# Changing a minibinder against a hemoglobin-like protein

Our target was a hemoglobin-like oxygen-binding protein from Gammaproteobacteria.

Target sequence: MSRVNQKSAKSKPASLYEMIGGEQTTTALCQRFYDIMEQDPKAAELRAIHSQDLSTTRQKFLEFMTGWLGGPPLYEQKYGHPRLRARHLHVKVDELMISQWLYCMSRALEESVTDYQLRQVIWNNLQPLARHMKNH

Starting minibinder: MILTFEELLEKLGVDKEELFSGEISDEELYKKGEELFKKNPNPEYREFFYKAISFFYFFYYNFFQ

Every structure and every effect on binding here was computed rather than measured.

## Y to E at position 50

The binder bearing Y to E at position 50 was predicted to stick to the target about as well as the starting design. On the binder's fourth helix, the tyrosine had no stable partner, and the glutamate only grazed target H81. The starting design stayed the best so far.

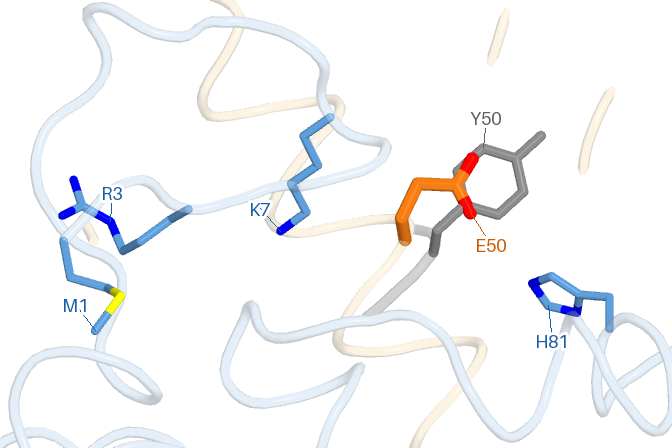
Y to E at position 50, with the old side chain in gray, the new one in orange, and target M1, R3, K7 and H81 in blue. Only one of the repeated predictions is pictured each time, with dashes for its possible hydrogen bonds; some don't hold up in repeat predictions, and the text doesn't count them.

## Y to F at position 60

Introduced into the starting design, Y to F at position 60 produced essentially no net change in predicted binding. Losing the hydroxyl removed a hydrogen bond from the fourth helix to the backbone of target M133, but the ring still lay against target V93 and M133. That bond seemed dispensable, and the change was not kept.

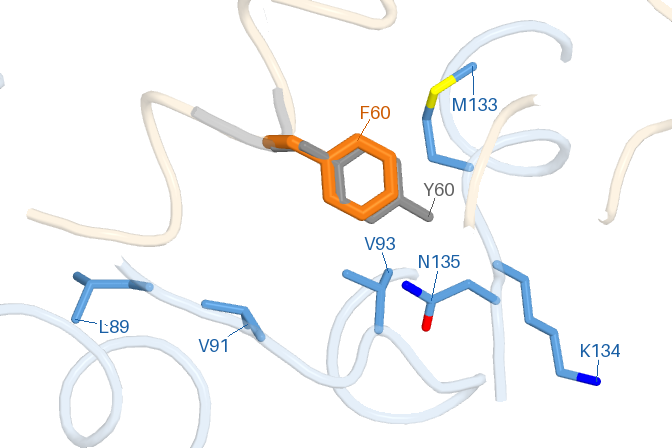
Y to F at position 60, among target L89, V93, M133 and N135.

## N to I at position 62

With N to I at position 62 in place, the target was predicted to be engaged better than by the starting design. Late in the fourth helix, the asparagine had hydrogen-bonded to target K60 and Y75, and isoleucine packed against both instead. A lysine's carbon chain and a tyrosine's ring offer nonpolar surface, which may explain the preference. This variant became the best design so far.

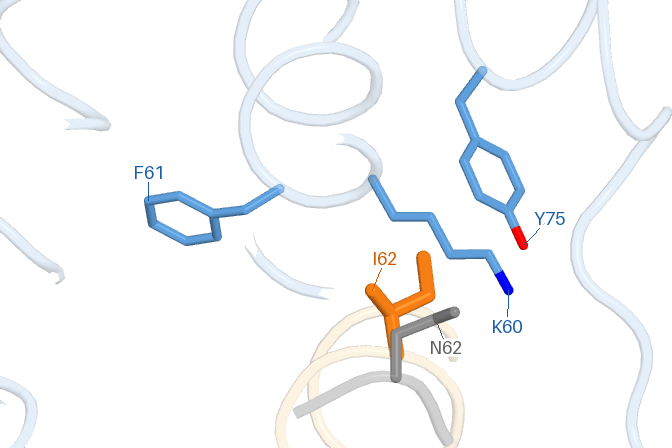
N to I at position 62, beside target K60, F61 and Y75.

## G to I at position 22

As for G to I at position 22, predicted binding suffered. This loop glycine had brushed target R85 and A86, whereas the variant could not be placed reliably on the target. Perhaps the loop needed glycine's small size or backbone freedom. Glycine stayed.

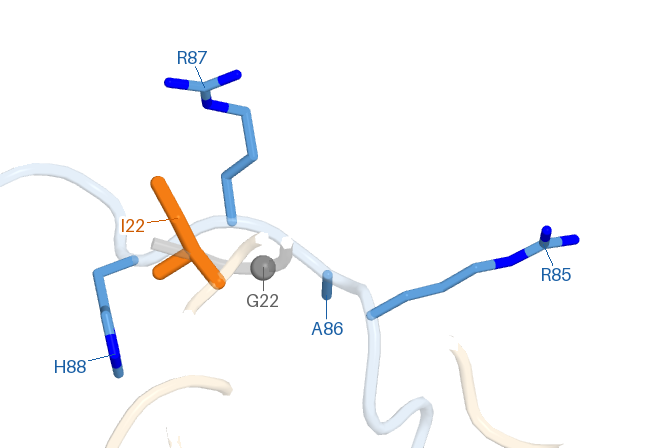
G to I at position 22, near target R85, A86, R87 and H88.

## L to H at position 19, I to L at position 24, F to S at position 58

The binder bearing L to H at position 19, I to L at position 24 and F to S at position 58 was predicted to stick far worse than the best design so far. Binder L19, in the second helix, had grazed target L84, and loop residue I24 had no lasting contact. Binder F58, in the fourth helix, had rested against target F61 and F64. Losing that ring was a plausible cause, but with simultaneous changes and no dependable placement, we could not assign blame.

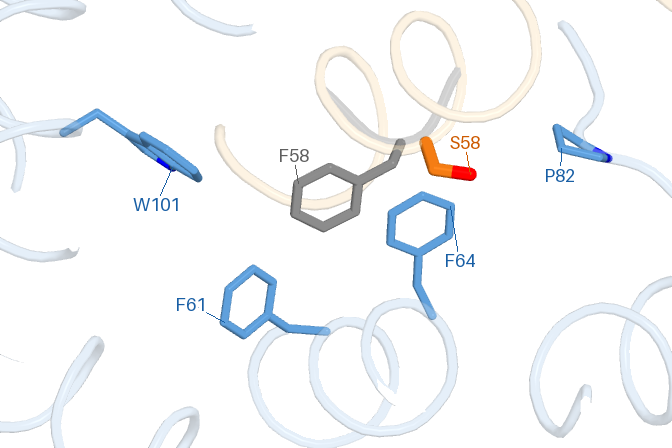
F to S at position 58, with target F61, F64, P82 and W101.

## F to I at position 63

Introduced into the best design so far, F to I at position 63 produced a loss in predicted binding. At the end of the fourth helix, phenylalanine had nestled among target F33, Y34, M37, L46, H50 and W101, its backbone hydrogen-bonded to H50. Isoleucine reached only target I49 and W101, suggesting that a short, branched side chain filled this pocket poorly.

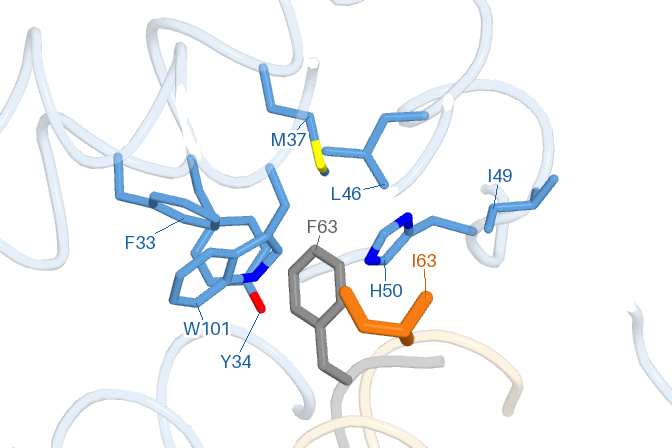
F to I at position 63, among target F33, Y34, I49, H50 and W101.

## E to Y at position 6, F to N at position 20, S to L at position 21

With E to Y at position 6, F to N at position 20 and S to L at position 21 in place, modelled engagement was worse than for the best design so far. In the binder's first helix, Y6 kept the packing against target H132 and added a hydrogen bond. In its second, N20 lost phenylalanine's contact with target N135, while L21 met target H132 instead of skimming A86 and R87. The whole binder shifted, and no single change could be held responsible.

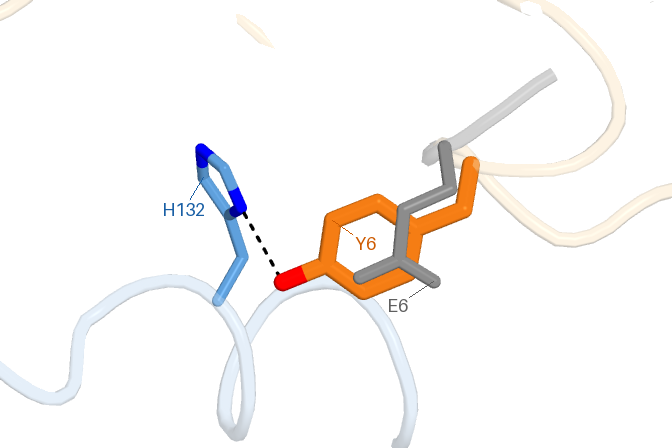
E to Y at position 6, beside target H132, with the old binder laid onto the new pose.

## F to H at position 63

When it came to F to H at position 63, predicted binding was essentially unaffected. Histidine still packed against target F33, Y34 and W101, and it hydrogen-bonded to Y34 and W101, possibly offsetting lost contact with target M37 and L46. Recall isoleucine: together, these variants suggested that the pocket valued a flat ring, even a polar one. Phenylalanine was retained.

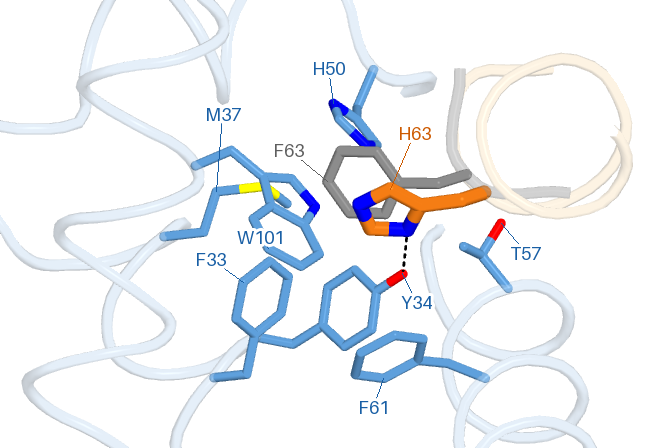
F to H at position 63, among target F33, Y34, M37, H50 and W101.

## Y to L at position 60

The binder bearing Y to L at position 60 was expected to stick worse than the best design so far. Tyrosine had lain against target L89, V93, M133 and N135, while leucine merely skimmed target V91, V93 and N135. Since phenylalanine had been tolerated, the missing ring probably mattered more than the missing hydroxyl.

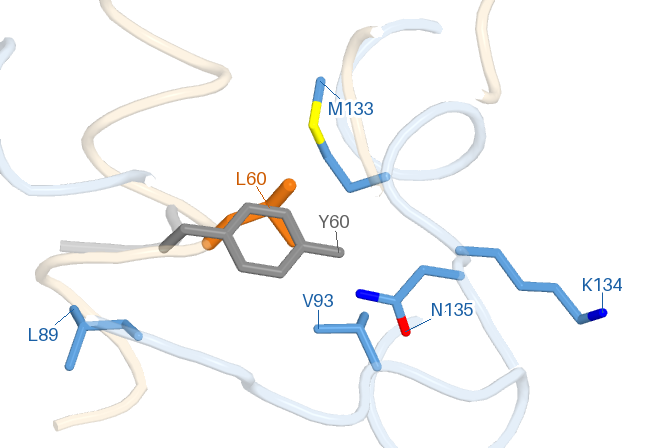
Y to L at position 60, with target L89, V93, M133 and N135.

## Y to D at position 50

Introduced into the best design so far, Y to D at position 50 produced a gain in predicted binding. Neither residue held a steady contact with the target, although elsewhere binder F63 gained packing against target F61. The contacts offered no clear explanation, and negative charge alone seemed insufficient, since glutamate had made no difference in the starting design. D50 was carried forward alongside I62.

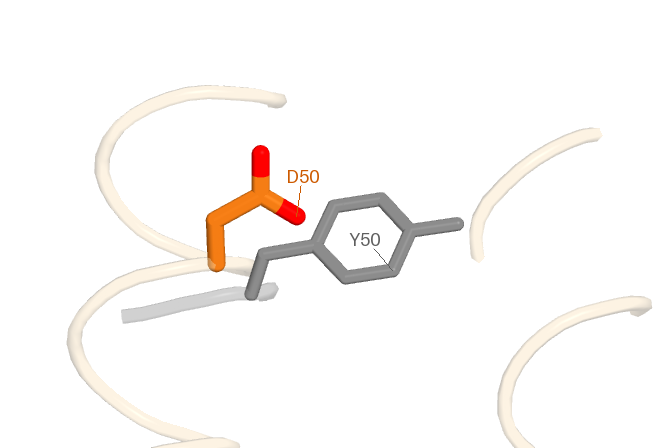
Y to D at position 50, with no target residue close enough to be drawn.

## S to D at position 25, F to E at position 48, F to W at position 55

With S to D at position 25, F to E at position 48 and F to W at position 55 in place, predicted engagement was far worse than for the best design so far. The binder's loop position 25 gained a faint touch on target L84. In its fourth helix, E48 gave up packing against target L129, while W55 kept most of its hydrophobic neighbours, lost target W68 and hydrogen-bonded to the backbone of L129. Binder K51 also lost its hydrogen bonds to target W68. Either the charge at 48 or the bulk at 55 could have contributed.

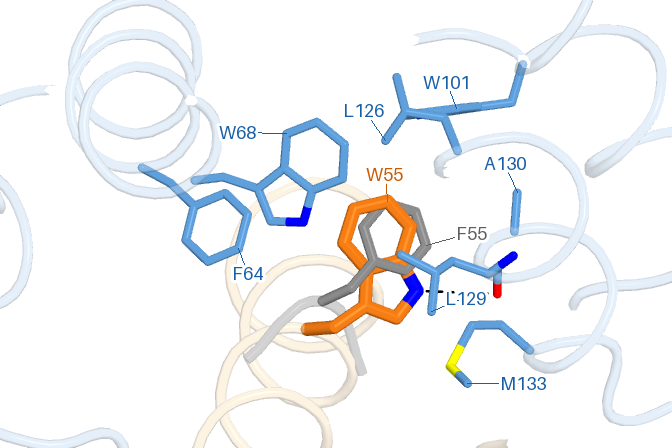
F to W at position 55, among target F64, W68, W101, L129 and M133.

## F to R at position 48

As for F to R at position 48, predicted binding suffered badly. Arginine exchanged packing against target L129 for a hydrogen bond to target N125. This change came alone, so we could infer that nonpolar contact was worth more here, a reading that also fitted the variant containing glutamate.

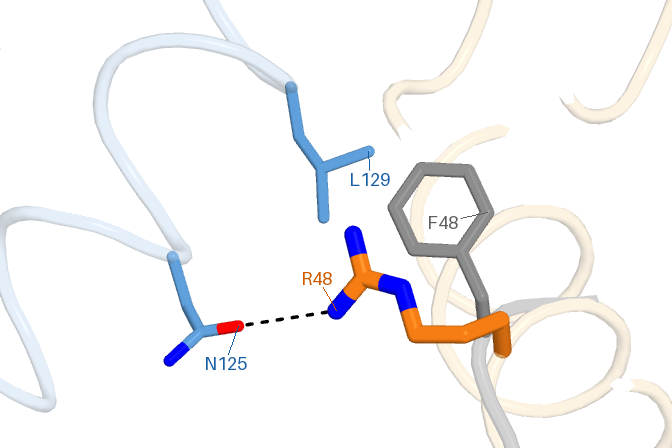
F to R at position 48, beside target N125 and L129.

## T to L at position 4, G to Y at position 22, F to L at position 58

The binder bearing T to L at position 4, G to Y at position 22 and F to L at position 58 was predicted to stick far worse than the best design so far. In the binder's loops, T4 had grazed target H132 and G22 had no stable partner, while its F58 had met target F61 and F64. No trustworthy arrangement emerged for the variant. Losing the glycine or the ring might have been responsible, but their effects could not be separated.

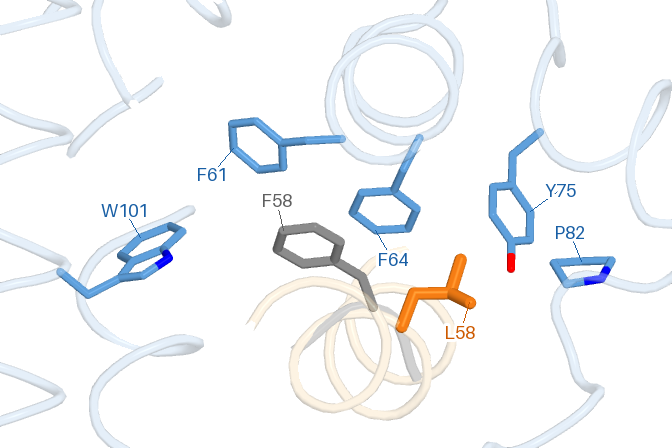
F to L at position 58, with target F61, F64, Y75, P82 and W101.

## F to Y at position 64

Introduced into the best design so far, F to Y at position 64 produced a large loss in predicted binding. Just past the fourth helix, binder F64 had sat among target L46, I49, V91, V93 and M97, and tyrosine kept only V91. Burying a hydroxyl without a hydrogen-bond partner is costly, which probably drove the ring from this greasy pocket.

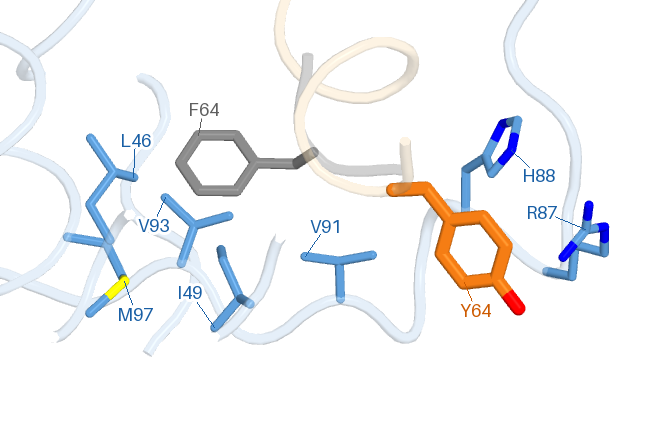
F to Y at position 64, with target L46, I49, V91, V93 and M97.

## G to P at position 22

With G to P at position 22 in place, the target was predicted to be engaged far worse than by the best design so far. Glycine had made no lasting contact, and proline only brushed target R87. Yet the binder shifted, and its F5 and F20 both lost target M133. As with isoleucine, restricting the loop's backbone was a likely cause.

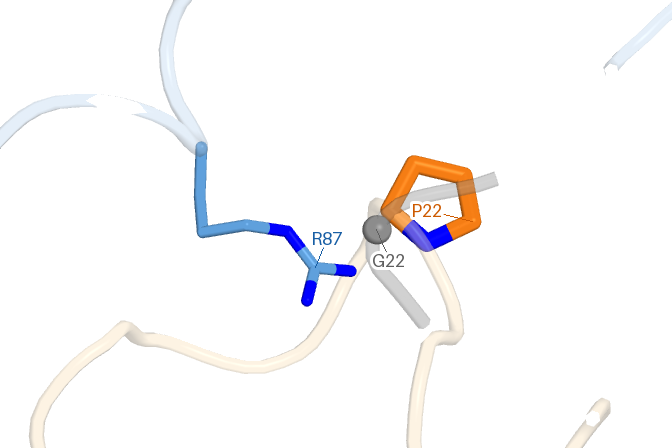
G to P at position 22, near target R87, with the old binder laid onto the new pose.

## D to M at position 26, F to I at position 55, Y to F at position 57

When it came to D to M at position 26, F to I at position 55 and Y to F at position 57, predicted binding improved. In the binder's third helix, D26 had only skimmed target P82, R83 and R85, whereas M26 packed against target L84 and formed a hydrogen bond with it, backbone to backbone. Binder I55 lost target W101 and A130 but kept its other hydrophobic neighbours, and binder F57 added target Y75 to its contact with P82.

Binder S21 and G22 also gained backbone hydrogen bonds to target L89 and R87, respectively. A closer fit along this target loop may have helped, though no change could be credited alone. All three were carried forward.

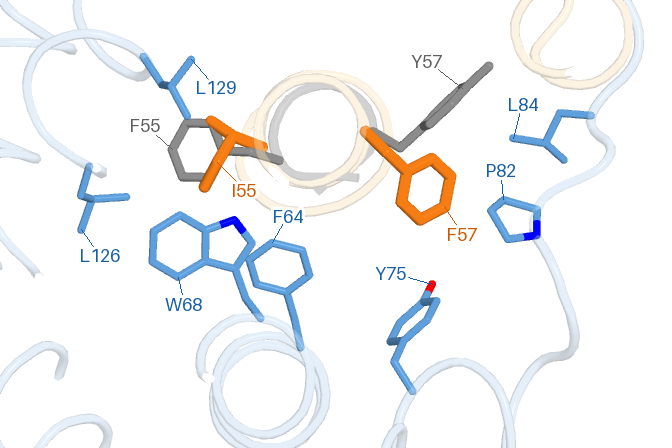
F to I at position 55 and Y to F at position 57, with target F64, W68, Y75, P82 and L129.

## F to W at position 56

The binder bearing F to W at position 56 was predicted to stick worse than the best design so far. From the fourth helix, either ring packed against target M133, so the extra bulk bought no new partner. Binder E6 lost a hydrogen bond to target H132, but the local contacts did not explain the decline. Phenylalanine stayed.

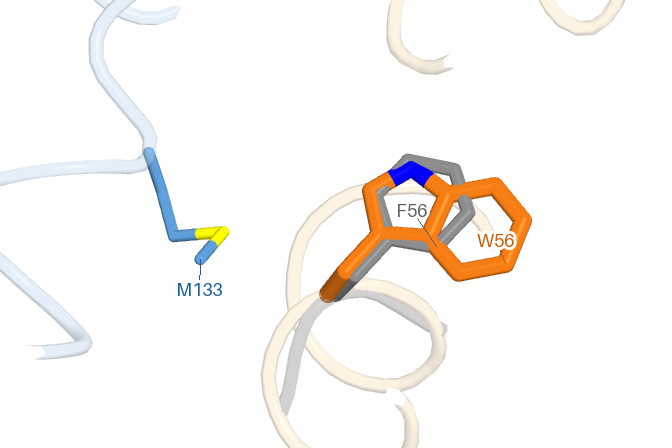
F to W at position 56, beside target M133.

## The design with M26, D50, I55, F57 and I62

The best design overall combined D to M at position 26, Y to D at position 50, F to I at position 55, Y to F at position 57 and N to I at position 62. It was predicted to bind far better than the start, with a confidently modelled interface.

Final sequence: MILTFEELLEKLGVDKEELFSGEISMEELYKKGEELFKKNPNPEYREFFDKAISIFFFFYYIFFQ

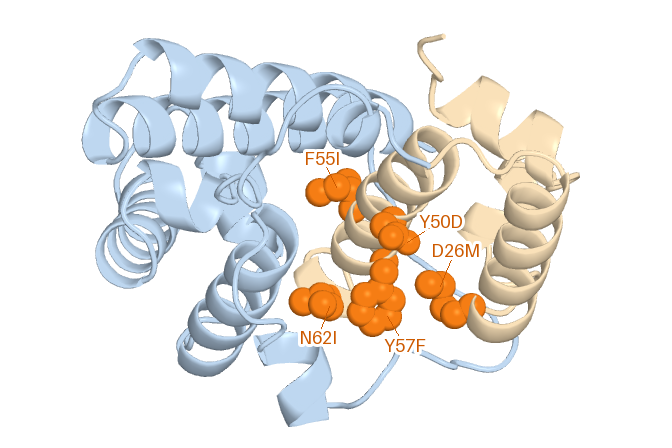
The whole final complex, with the target in pale blue, the binder in pale orange and the side chains that differ from the start as orange spheres.

## What this target wanted from a binder

So what did the predictions favor? Above all, they favored a hydrophobic fourth helix and tail. That meant phenylalanine at binder position 48 against target L129, a ring at 60 (tyrosine or phenylalanine), a ring at 63 (phenylalanine or histidine), and phenylalanine at 64 in its nonpolar pocket. Isoleucine beat asparagine at 62. Binder F58 looked important but was never changed alone, and binder F59 packed against target I98 and W101 but went untested.

Around that core, the predictions favored glycine at binder position 22, aspartate at 50 for reasons that remained unclear, and M26, I55 and F57 as a set. They argued against isoleucine or proline at 22, arginine at 48, tryptophan at 56, branched aliphatic replacements for the rings at 60 and 63, and a hydroxyl on the ring at 64.